User: The target is an HTH LytTR-type domain-containing protein from Ligilactobacillus saerimneri: MHVSFEPDTNLGPGEISIAVRAAEQTPAITALIHDIHRLVGKSRTVLPVRTNDRVLMLKYQNIILIEVNREVLTITTTDQTITTRGHLHQIVQELGPTFVQVSRYAILNLDHLQALEAGFSGAMVARLSANHRTTVSRRYLKQLEQRLGI

The starting binder is a nanobody: QVQLQESGGGLVQAGGSLRLSCAASEHISRPFLGGWFRQAPGKEREFVAAIEVIDDDTYYADSVKGRFTISRDNAKRTQYLQMSSLKPEDTAVYYCAAGAIVEVNGLGETKTYWGQGTQVTVSS

Modelled complex:
């Protein structure tokens, strides 16, 4: 087995393309491809966050909610709240498929969504793990409902 | 205890204008929605207008679209209903509403606060 690095200028920053070349796709090759997916394949499971004098590596599974106010991001996790500078539209691209934007100012993690609670006029509030809440603006509600299959 | 207080109601001739104001008696934790409802004699309370605090999007009942404008002053924490081209059918008690996320015994809840109402009477 030979493994090498080949630069490819058609890939964006942080993108990787892996091709397994073999004479035929045997069960052993299928298992190898599966193991590669497990190691690298759904890509990131952490969000690096620069704070004061360190970089925190936040596991996606522990992130509940991300909110923004005037370029200050507040990231609520299962055990802490972290603040950093940034923009919501940039950070949404660094997050996994379980993260959904629910207003101009908030992204929630579906893995932490416990309920939608109704306000008046069709507005909603999302109840999250550890009793956190964020508003779901009417403009974003259809998108969230699609992800929930409702 | 939070109370919402409406002001600016009164008697006006058809075609006239009024501006309703709504202020809270004390700080409301995490407001997310402002609104106005109305109730005419012998009818149920009906939706008039809403504004999302976060996104500033507005929504109106069909019967008031183009005539009424809801707005919010973030600095004063006050919401307004500008009513124009008033009709006798707009005669009602108008209620301010606010949706908020509040903490009760360490648990967050979604709650709606209501005002006591202000009378608007439109004469023909």
């Amino acid at each position: 087995m030979h493994v090498s690095f080949e630069p490819d200028t058609n890939l964006g920053p942080g993108e990787i393309s892996i091709a397994v070349r073999a004479a035929e796709q045997t069960p052993a090759i299928t298992a190898l491809i599966h193991d590669i997916h497990r190691l690298v394949g759904k890509s990131r499971t952490v969000l690096p966050v620069r704070t004061n004098d360190r970089v925190l590596m936040l596991k996606y599974q522990n992130i509940i909610l991300i909110e923004v106010n005037r370029e200050v991001l507040t990231i609520t996790t299962t055990d802490q709240t972290i603040t950093t500078r940034g923009h919501l539209h940039q950070i949404v691209q660094e997050l996994g498929p379980t993260f959904v934007q629910v207003s101009r100012y908030a992204i929630l993690n579906l893995d932490h969504l416990q309920a939608l609670e109704a306000g008046f006029s069709g507005a909603m509030v999302a109840r999250l793990s550890a009793n956190h809440r964020t508003t779901v603006s009417r403009r974003y509600l259809k998108q969230l409902e699609q992800r929930l299959g409702i | 205890q939070v109370q919402l207080q409406e002001s600016g109601g009164g008697l006006v001739q058809a075609g006239g204008s009024l501006r309703l104001s709504c202020a809270a008696s004390e700080h409301i934790s995490r407001p997310f929605l402002g609104g106005w409802f109305r109730q005419a004699p012998g009818k149920e309370r009906e939706f008039v207008a809403a504004i999302e605090v976060i996104d500033d999007d507005t929504y109106y009942a069909d019967s008031v679209k183009g005539r009424f404008t809801i707005s919010r002053d973030n600095a004063k924490r006050t919401q307004y209903l500008q009513m124009s081209s008033l009709k006798p059918e707009d005669t009602a008690v108008y209620y301010c509403a606010a949706g908020a996320i509040v903490e009760v015994n360490g648990l967050g809840e979604t709650k709606t606060y209501w005002g006591q109402g202000t009378q608007v009477t439109v004469s023909s």

Where do they meet?

Advisor: All structures and binding effects here are computed, not measured. Numbering runs sequentially along each chain, without an antibody scheme. The nanobody's CDR1, framework and CDR3 surround the target's Phe120 loop. CDR2 faces target Arg104, Tyr105 and Ser137 through Arg139, while CDR3 also reaches target Glu117, Asn131 and Arg133.

User: How does Y59W/G108R rate for affinity: positive, negative or null?

Advisor: Null, most likely, by prediction. In CDR2, Trp59 packs on target Arg138 as tyrosine does and adds hydrogen bonds to target Ser121. In CDR3, Arg108 keeps glycine's backbone hydrogen bond to target Arg133, adds one to Asn131 and packs on both. The extra contacts bring no net gain, so the starting design remains the incumbent, the best so far.

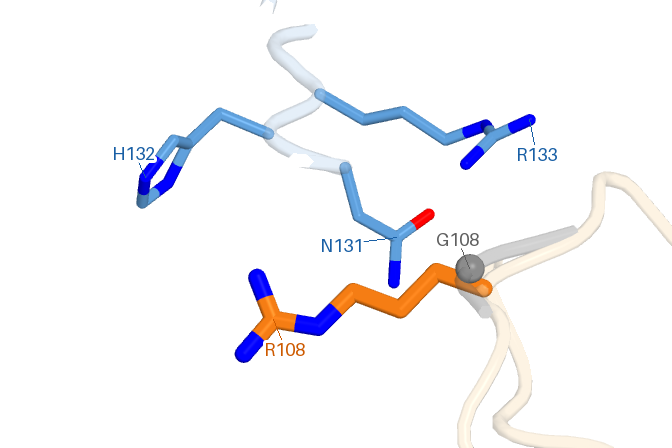
G108R beside target Asn131, His132 and Arg133, with the old side chain gray, the new one orange and the target's residues blue. Throughout, dashed lines are the polar contacts of just the one model drawn; the text counts only contacts that most of the models share.

User: Does G34N render the binder less effective?

Advisor: Yes, it is predicted to bind less well. This CDR1 position only grazes target Phe120 with either residue, but binder Arg30 loses its hydrogen bond to the backbone of target Arg133. Asparagine may unsettle the loop, and the mutation is dropped.

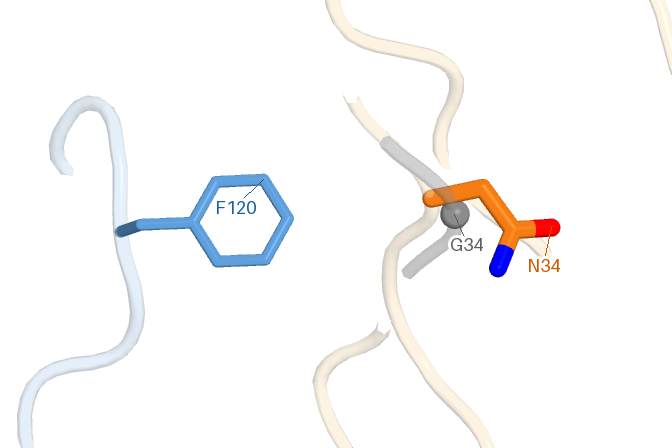
G34N near target Phe120.

User: Is D55N deleterious to binding?

Advisor: Yes, deleterious in the model, so aspartate stays. In CDR2, Asp55 hydrogen-bonds to target Arg104 and Ser137. The asparagine variant has no reliable pose to inspect. Since the shapes are similar, the negative charge probably matters on this arginine-rich surface.

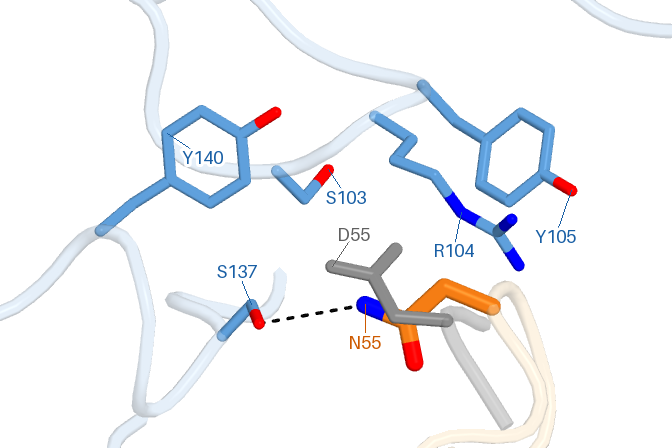
D55N among target Ser103, Arg104, Tyr105, Ser137 and Tyr140.

User: Does G108Q make the binder stickier?

Advisor: Yes, predicted stickier, and it becomes the incumbent. Glycine offers just a backbone hydrogen bond to target Arg133. Gln108 bonds through its backbone to target Asn131 and Arg133, packs on His132, and reaches the Arg133 backbone with its side chain. An amide seems well suited to this exposed strand edge.

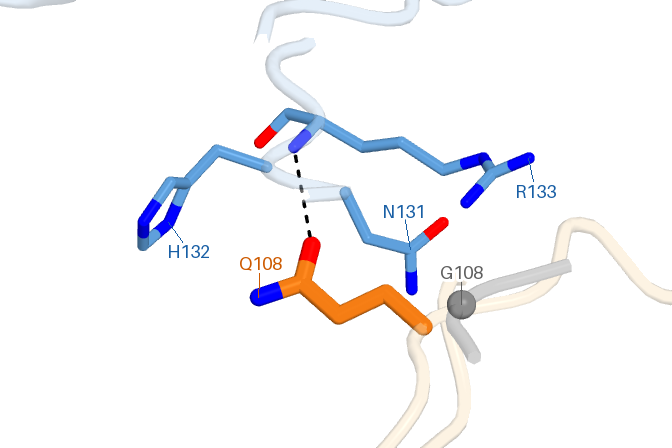
G108Q beside target Asn131, His132 and Arg133.

User: Is the Q108L variant a stronger binder than the incumbent?

Advisor: No, weaker by prediction, so glutamine stays. Leu108 packs on target Asn131 and Arg133 and keeps the backbone bond to Arg133, but loses the side-chain hydrogen bond and the His132 contact. Binder Gly106 picks up a bond to target Asn131 as binder Leu107 loses its packing there. Hydrophobic contact apparently cannot replace the amide.

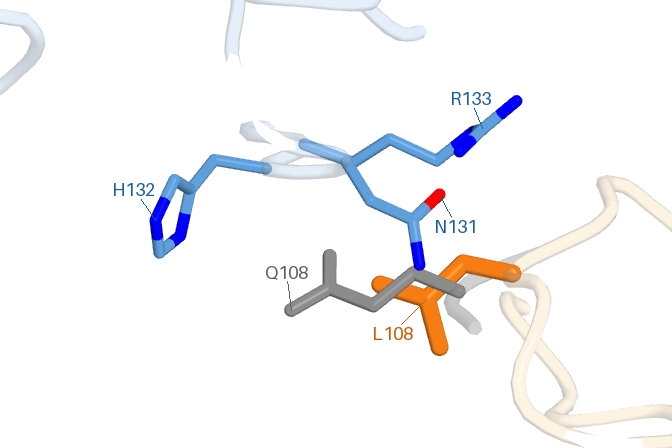
Q108L beside target Asn131, His132 and Arg133.

User: Is binding better after R30E, or not?

Advisor: It is predicted to be worse, and arginine stays. In CDR1, Arg30 hydrogen-bonds to the backbone of target Arg133, whereas Glu30 makes no lasting contact. Glutamate cannot donate that bond, and nearby target Glu67 may repel it.

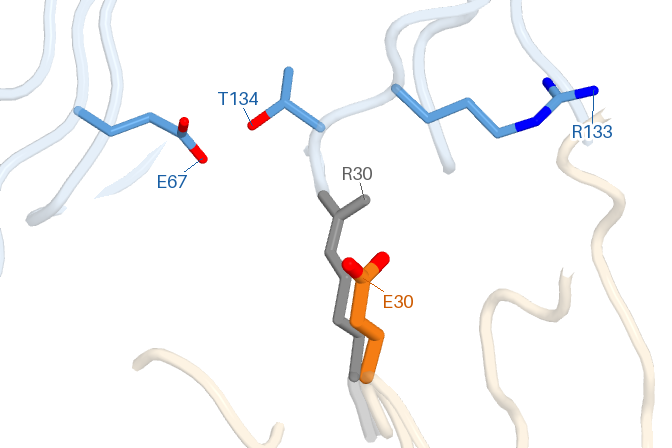
R30E near target Glu67, Arg133 and Thr134.

User: Would you rate E52D positive, negative or null?

Advisor: Null is the prediction, so the incumbent stands. The shorter CDR2 side chain keeps the hydrogen bond to the backbone of target Arg138 but stops packing on Ser137 and Arg138. Binder Arg30 gains a salt bridge to target Glu67, while binder Ile54 leaves target Thr135. Either acid seems acceptable here.

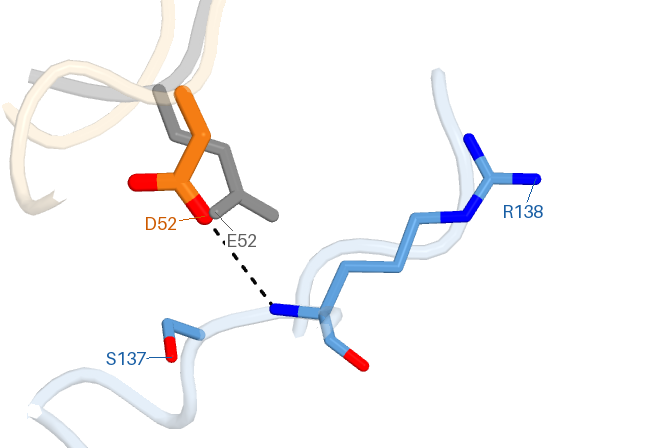
E52D beside target Ser137 and Arg138.

User: Does Y59K make the binder less effective?

Advisor: No, more effective in the model, and it is carried forward. Lys59 still packs on target Arg138, despite their like charges, and adds a hydrogen bond to the backbone of target Ser121. Binder Ile54 gains a backbone bond to target Arg104, and binder Asp57 switches its salt bridge from target Arg139 to Arg138. The benefit may lie in this wider CDR2 adjustment, since the tryptophan variant also reaches Ser121 without improving.

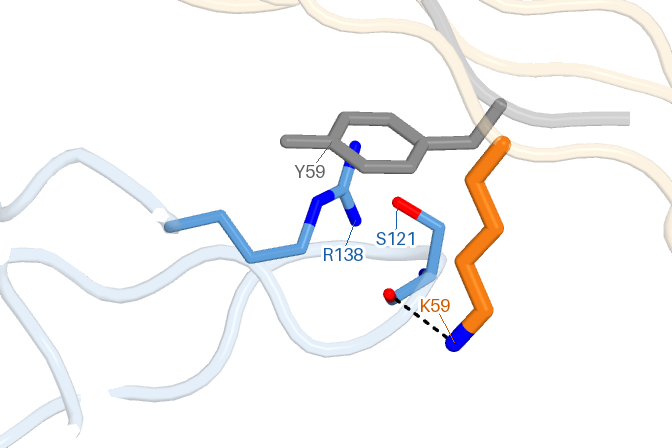
Y59K beside target Ser121 and Arg138.

User: Is L33Y deleterious?

Advisor: Yes, it is predicted to harm binding and is set aside. Both side chains pack from CDR1 on target Phe120 and Ala123. With tyrosine, however, binder Ile54 loses its bond to target Arg104 and binder Lys59 stops packing on target Arg138. The larger ring may nudge CDR2 out of position.

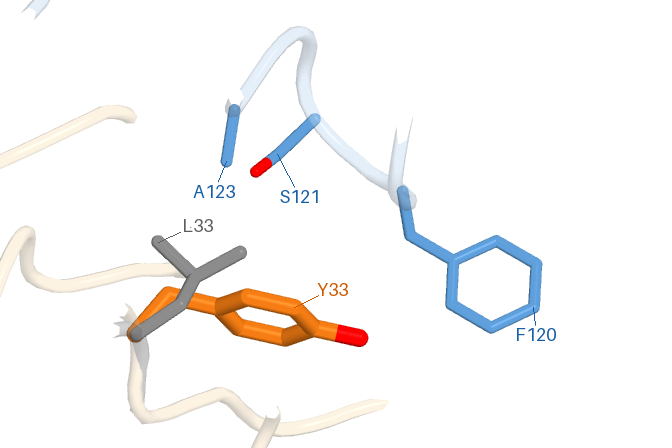
L33Y beside target Phe120, Ser121 and Ala123.

User: Does T110D/T112F make it stickier?

Advisor: No, far less sticky by prediction, and neither mutation is kept. In the incumbent's CDR3, Thr110 hydrogen-bonds to target Glu117 and Thr112 packs on target Phe120. The variant yields no dependable pose. Aspartate could repel Glu117 and phenylalanine could crowd Phe120, but their effects cannot be separated.

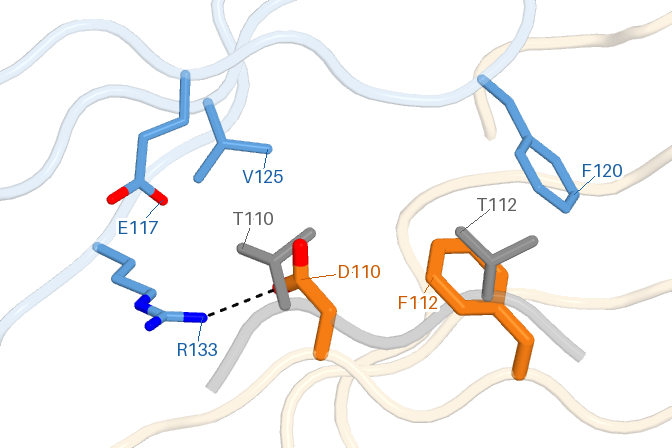
T110D/T112F near target Glu117, Phe120, Val125 and Arg133.

User: Is the G35L variant stronger than the incumbent?

Advisor: No, it is predicted to be far weaker, so glycine stays. Gly35, in CDR1, hardly contacts target Phe120. Leu35 packs on that ring, as binder Trp114 now does, but binder Ala97 loses it. Leucine probably occupies space that the ring needs to sit properly.

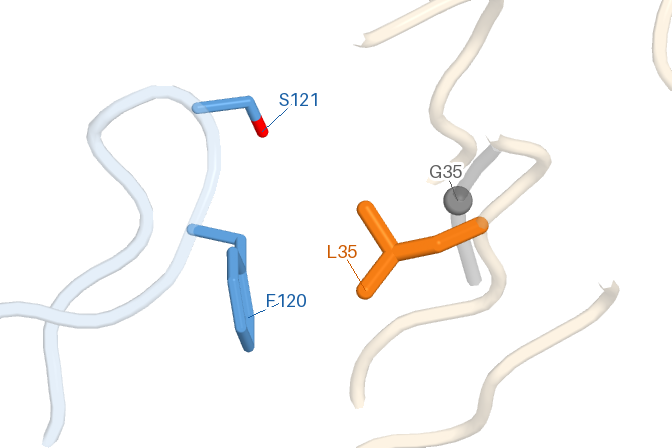
G35L beside target Phe120 and Ser121.

User: Is binding better after Q108Y?

Advisor: It is far worse in the model, and glutamine stays. Like leucine, Tyr108 packs on target Asn131 and Arg133 but gives up the His132 contact, the backbone bond to Asn131 and the side-chain bond to Arg133. Binder Ile101 also leaves target Thr134. A rigid ring seems a poor substitute for the flexible amide.

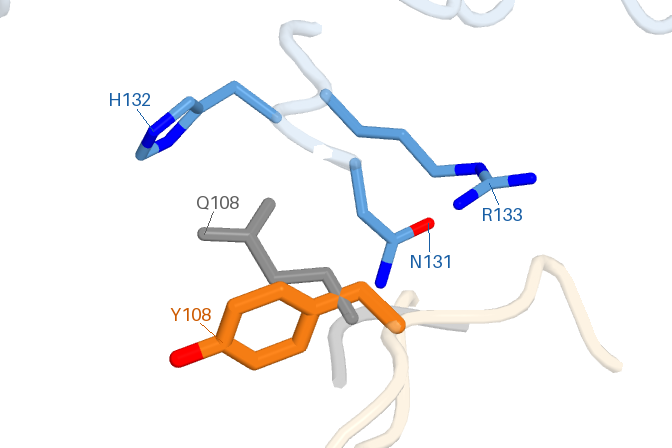
Q108Y beside target Asn131, His132 and Arg133.

User: How does G34F rate for affinity?

Advisor: Most likely null, as modelled, so it is not adopted. Even phenylalanine only brushes target Phe120. Binder Asp55 gains a salt bridge to target Arg139, while binder Glu52 and Lys59 lose packing on target Ser137 and Arg138, respectively. Size alone evidently does not explain asparagine's penalty here.

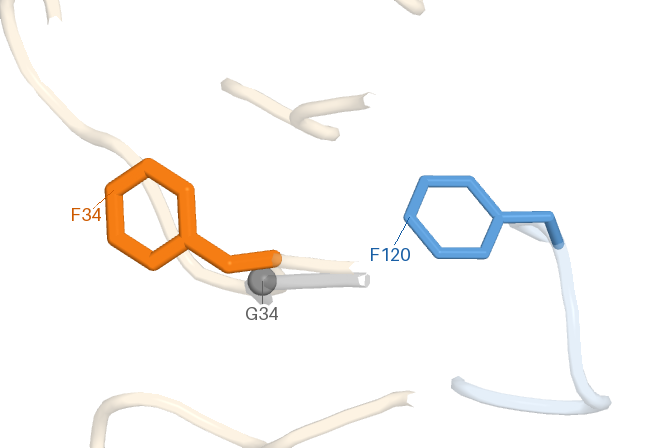
G34F near target Phe120.

User: Does L33I/G34A render the binder less effective?

Advisor: No, it is predicted to be more effective, and both mutations enter the incumbent. Ile33 packs on target Phe120 and Ala123 as leucine does, and Ala34 still scarcely reaches Phe120. Binder Phe32 gains contact with target Ala123, while binder Lys59 loses its bond to target Ser121. These contacts do not clearly explain the gain, and neither mutation can be credited alone.

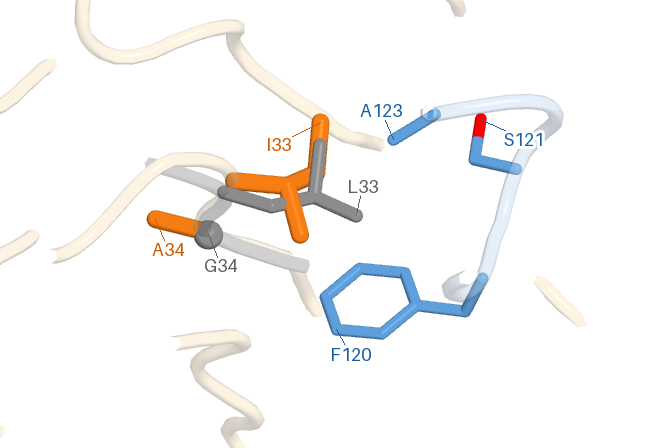
L33I/G34A beside target Phe120, Ser121 and Ala123.

User: Is T110W deleterious to binding?

Advisor: Yes, severely so by prediction, and threonine stays. Trp110 spreads over target Glu117, Ala118, Gly119 and Val125 but loses the hydrogen bond to Glu117. Binder Ile54 and Gln108 also lose packing on target Thr135 and His132, respectively, although binder Lys59 regains its Ser121 bond. A small hydroxyl side chain appears to fit better than a broad ring.

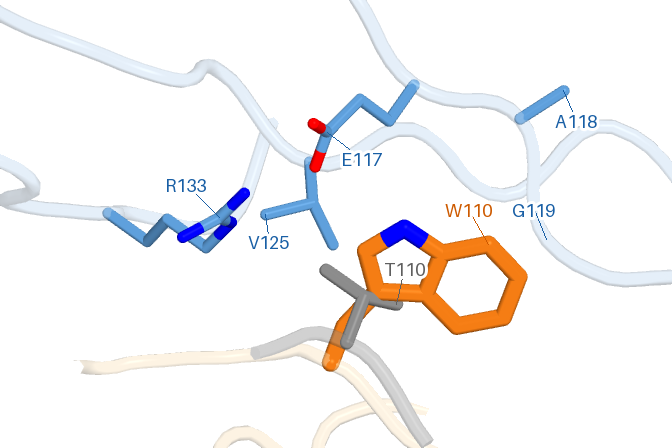
T110W beside target Glu117, Ala118, Gly119, Val125 and Arg133.

User: Does E52N/I54V make the binder stickier?

Advisor: No, much less sticky in the model, and the pair is dropped. Val54 retains isoleucine's contacts with target Arg104, Tyr105 and Thr135. Asn52 loses glutamate's packing and hydrogen bond around target Ser137 and Arg138, and binder Asp55 loses its salt bridge to target Arg104 and packing on Arg139. Removing the acid is a plausible cause, given that aspartate is tolerated, but valine may contribute.

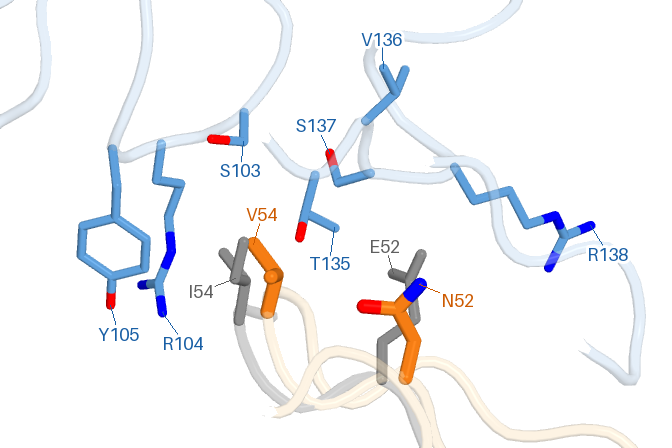
E52N/I54V among target Arg104, Tyr105, Thr135, Ser137 and Arg138.

User: Is the I33D variant stronger than the incumbent?

Advisor: Yes, predicted stronger, and it takes over. Isoleucine only packs on target Phe120 and Ala123. Asp33 packs along target Gly119, Phe120 and Ser121, and hydrogen-bonds to the Phe120 backbone and to Ser121. Binder Ala50 also comes against this loop, though binder Phe32, Phe47 and Glu52 each lose a contact. The loop's polar groups seem to reward a compact hydrogen-bond acceptor, even beside an aromatic ring.

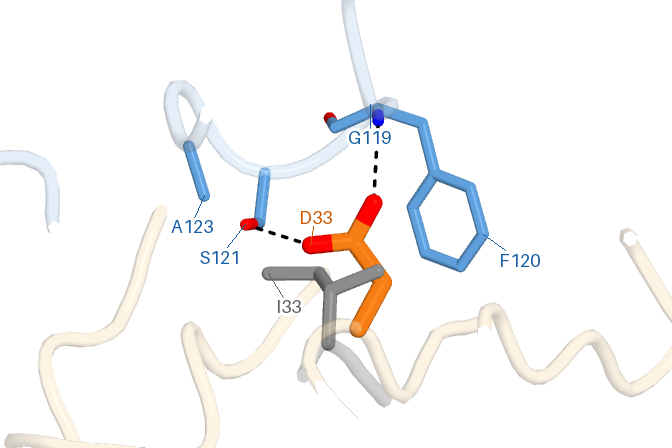
I33D beside target Gly119, Phe120, Ser121 and Ala123.

User: Is binding better after K59Y/G99T, or not?

Advisor: The prediction is worse, so neither is kept. Tyr59 adds packing on target Arg138 to lysine's contact with Ser121, and CDR3's Thr99 packs on target Phe120, which glycine only skims. Binder Glu52 regains target Arg138, but binder Ile54 loses target Ser103 and its backbone bond to Arg104. This fits the earlier preference for lysine, though threonine could also crowd Phe120.

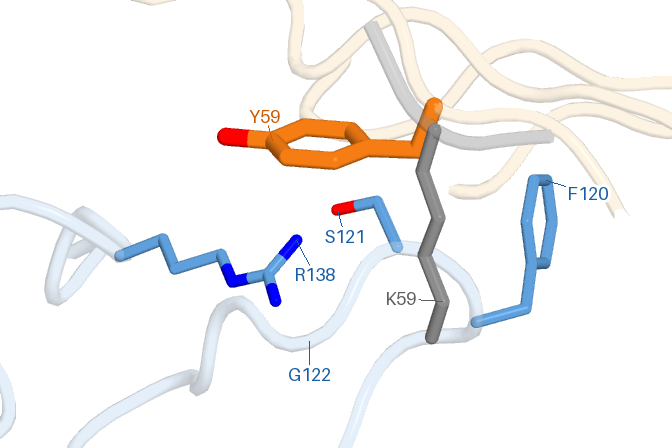
K59Y beside target Phe120, Ser121, Gly122 and Arg138.

User: Which design is best overall?

Advisor: The incumbent carrying L33D/G34A/Y59K/G108Q relative to the start. It is predicted to bind far better than the starting nanobody, with a confidently modelled interface.

Its sequence is: QVQLQESGGGLVQAGGSLRLSCAASEHISRPFDAGWFRQAPGKEREFVAAIEVIDDDTKYADSVKGRFTISRDNAKRTQYLQMSSLKPEDTAVYYCAAGAIVEVNGLQETKTYWGQGTQVTVSS

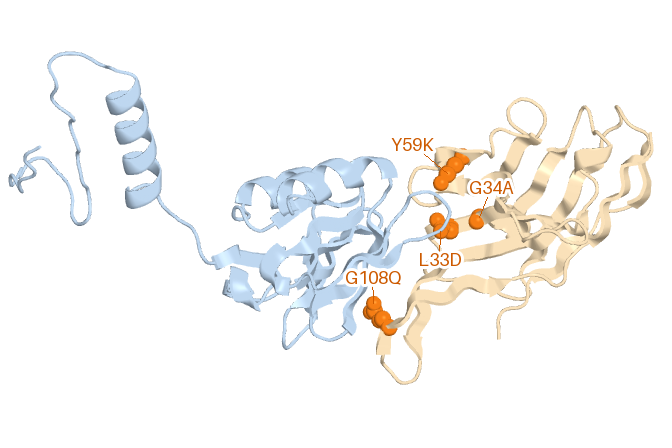
The whole final complex, with the target pale blue, the binder pale orange and side chains that differ from the start as orange spheres.

User: What does this target want from a binder?

Advisor: The predictions favor leaving room for target Phe120, with binder Phe37, Ala50 and Ala97 against it and glycine at binder position 35. Alongside, they favor aspartate at binder position 33 to hydrogen-bond to the loop. Binder Ala34 is supported only in combination.

Facing target Arg104, Arg138 and Arg139, they favor an acidic CDR2, with Asp55, Asp57 and an acid at 52, although Asp57 is never varied. Binder Ile54 supplies hydrophobic packing on target Tyr105 and Thr135, and lysine is preferred to tyrosine at binder position 59.

Along the target's strands, they favor specific polar partners: binder Gln108 for Asn131 through Arg133, binder Arg30 for Glu67 and the Arg133 backbone, and binder Thr110 for Glu117. They disfavor neutralizing binder Asp55, reversing the charge at 30, asparagine at 34, tyrosine at 33, and large hydrophobic side chains at 35, 108 or 110, where new packing comes at the expense of existing contacts.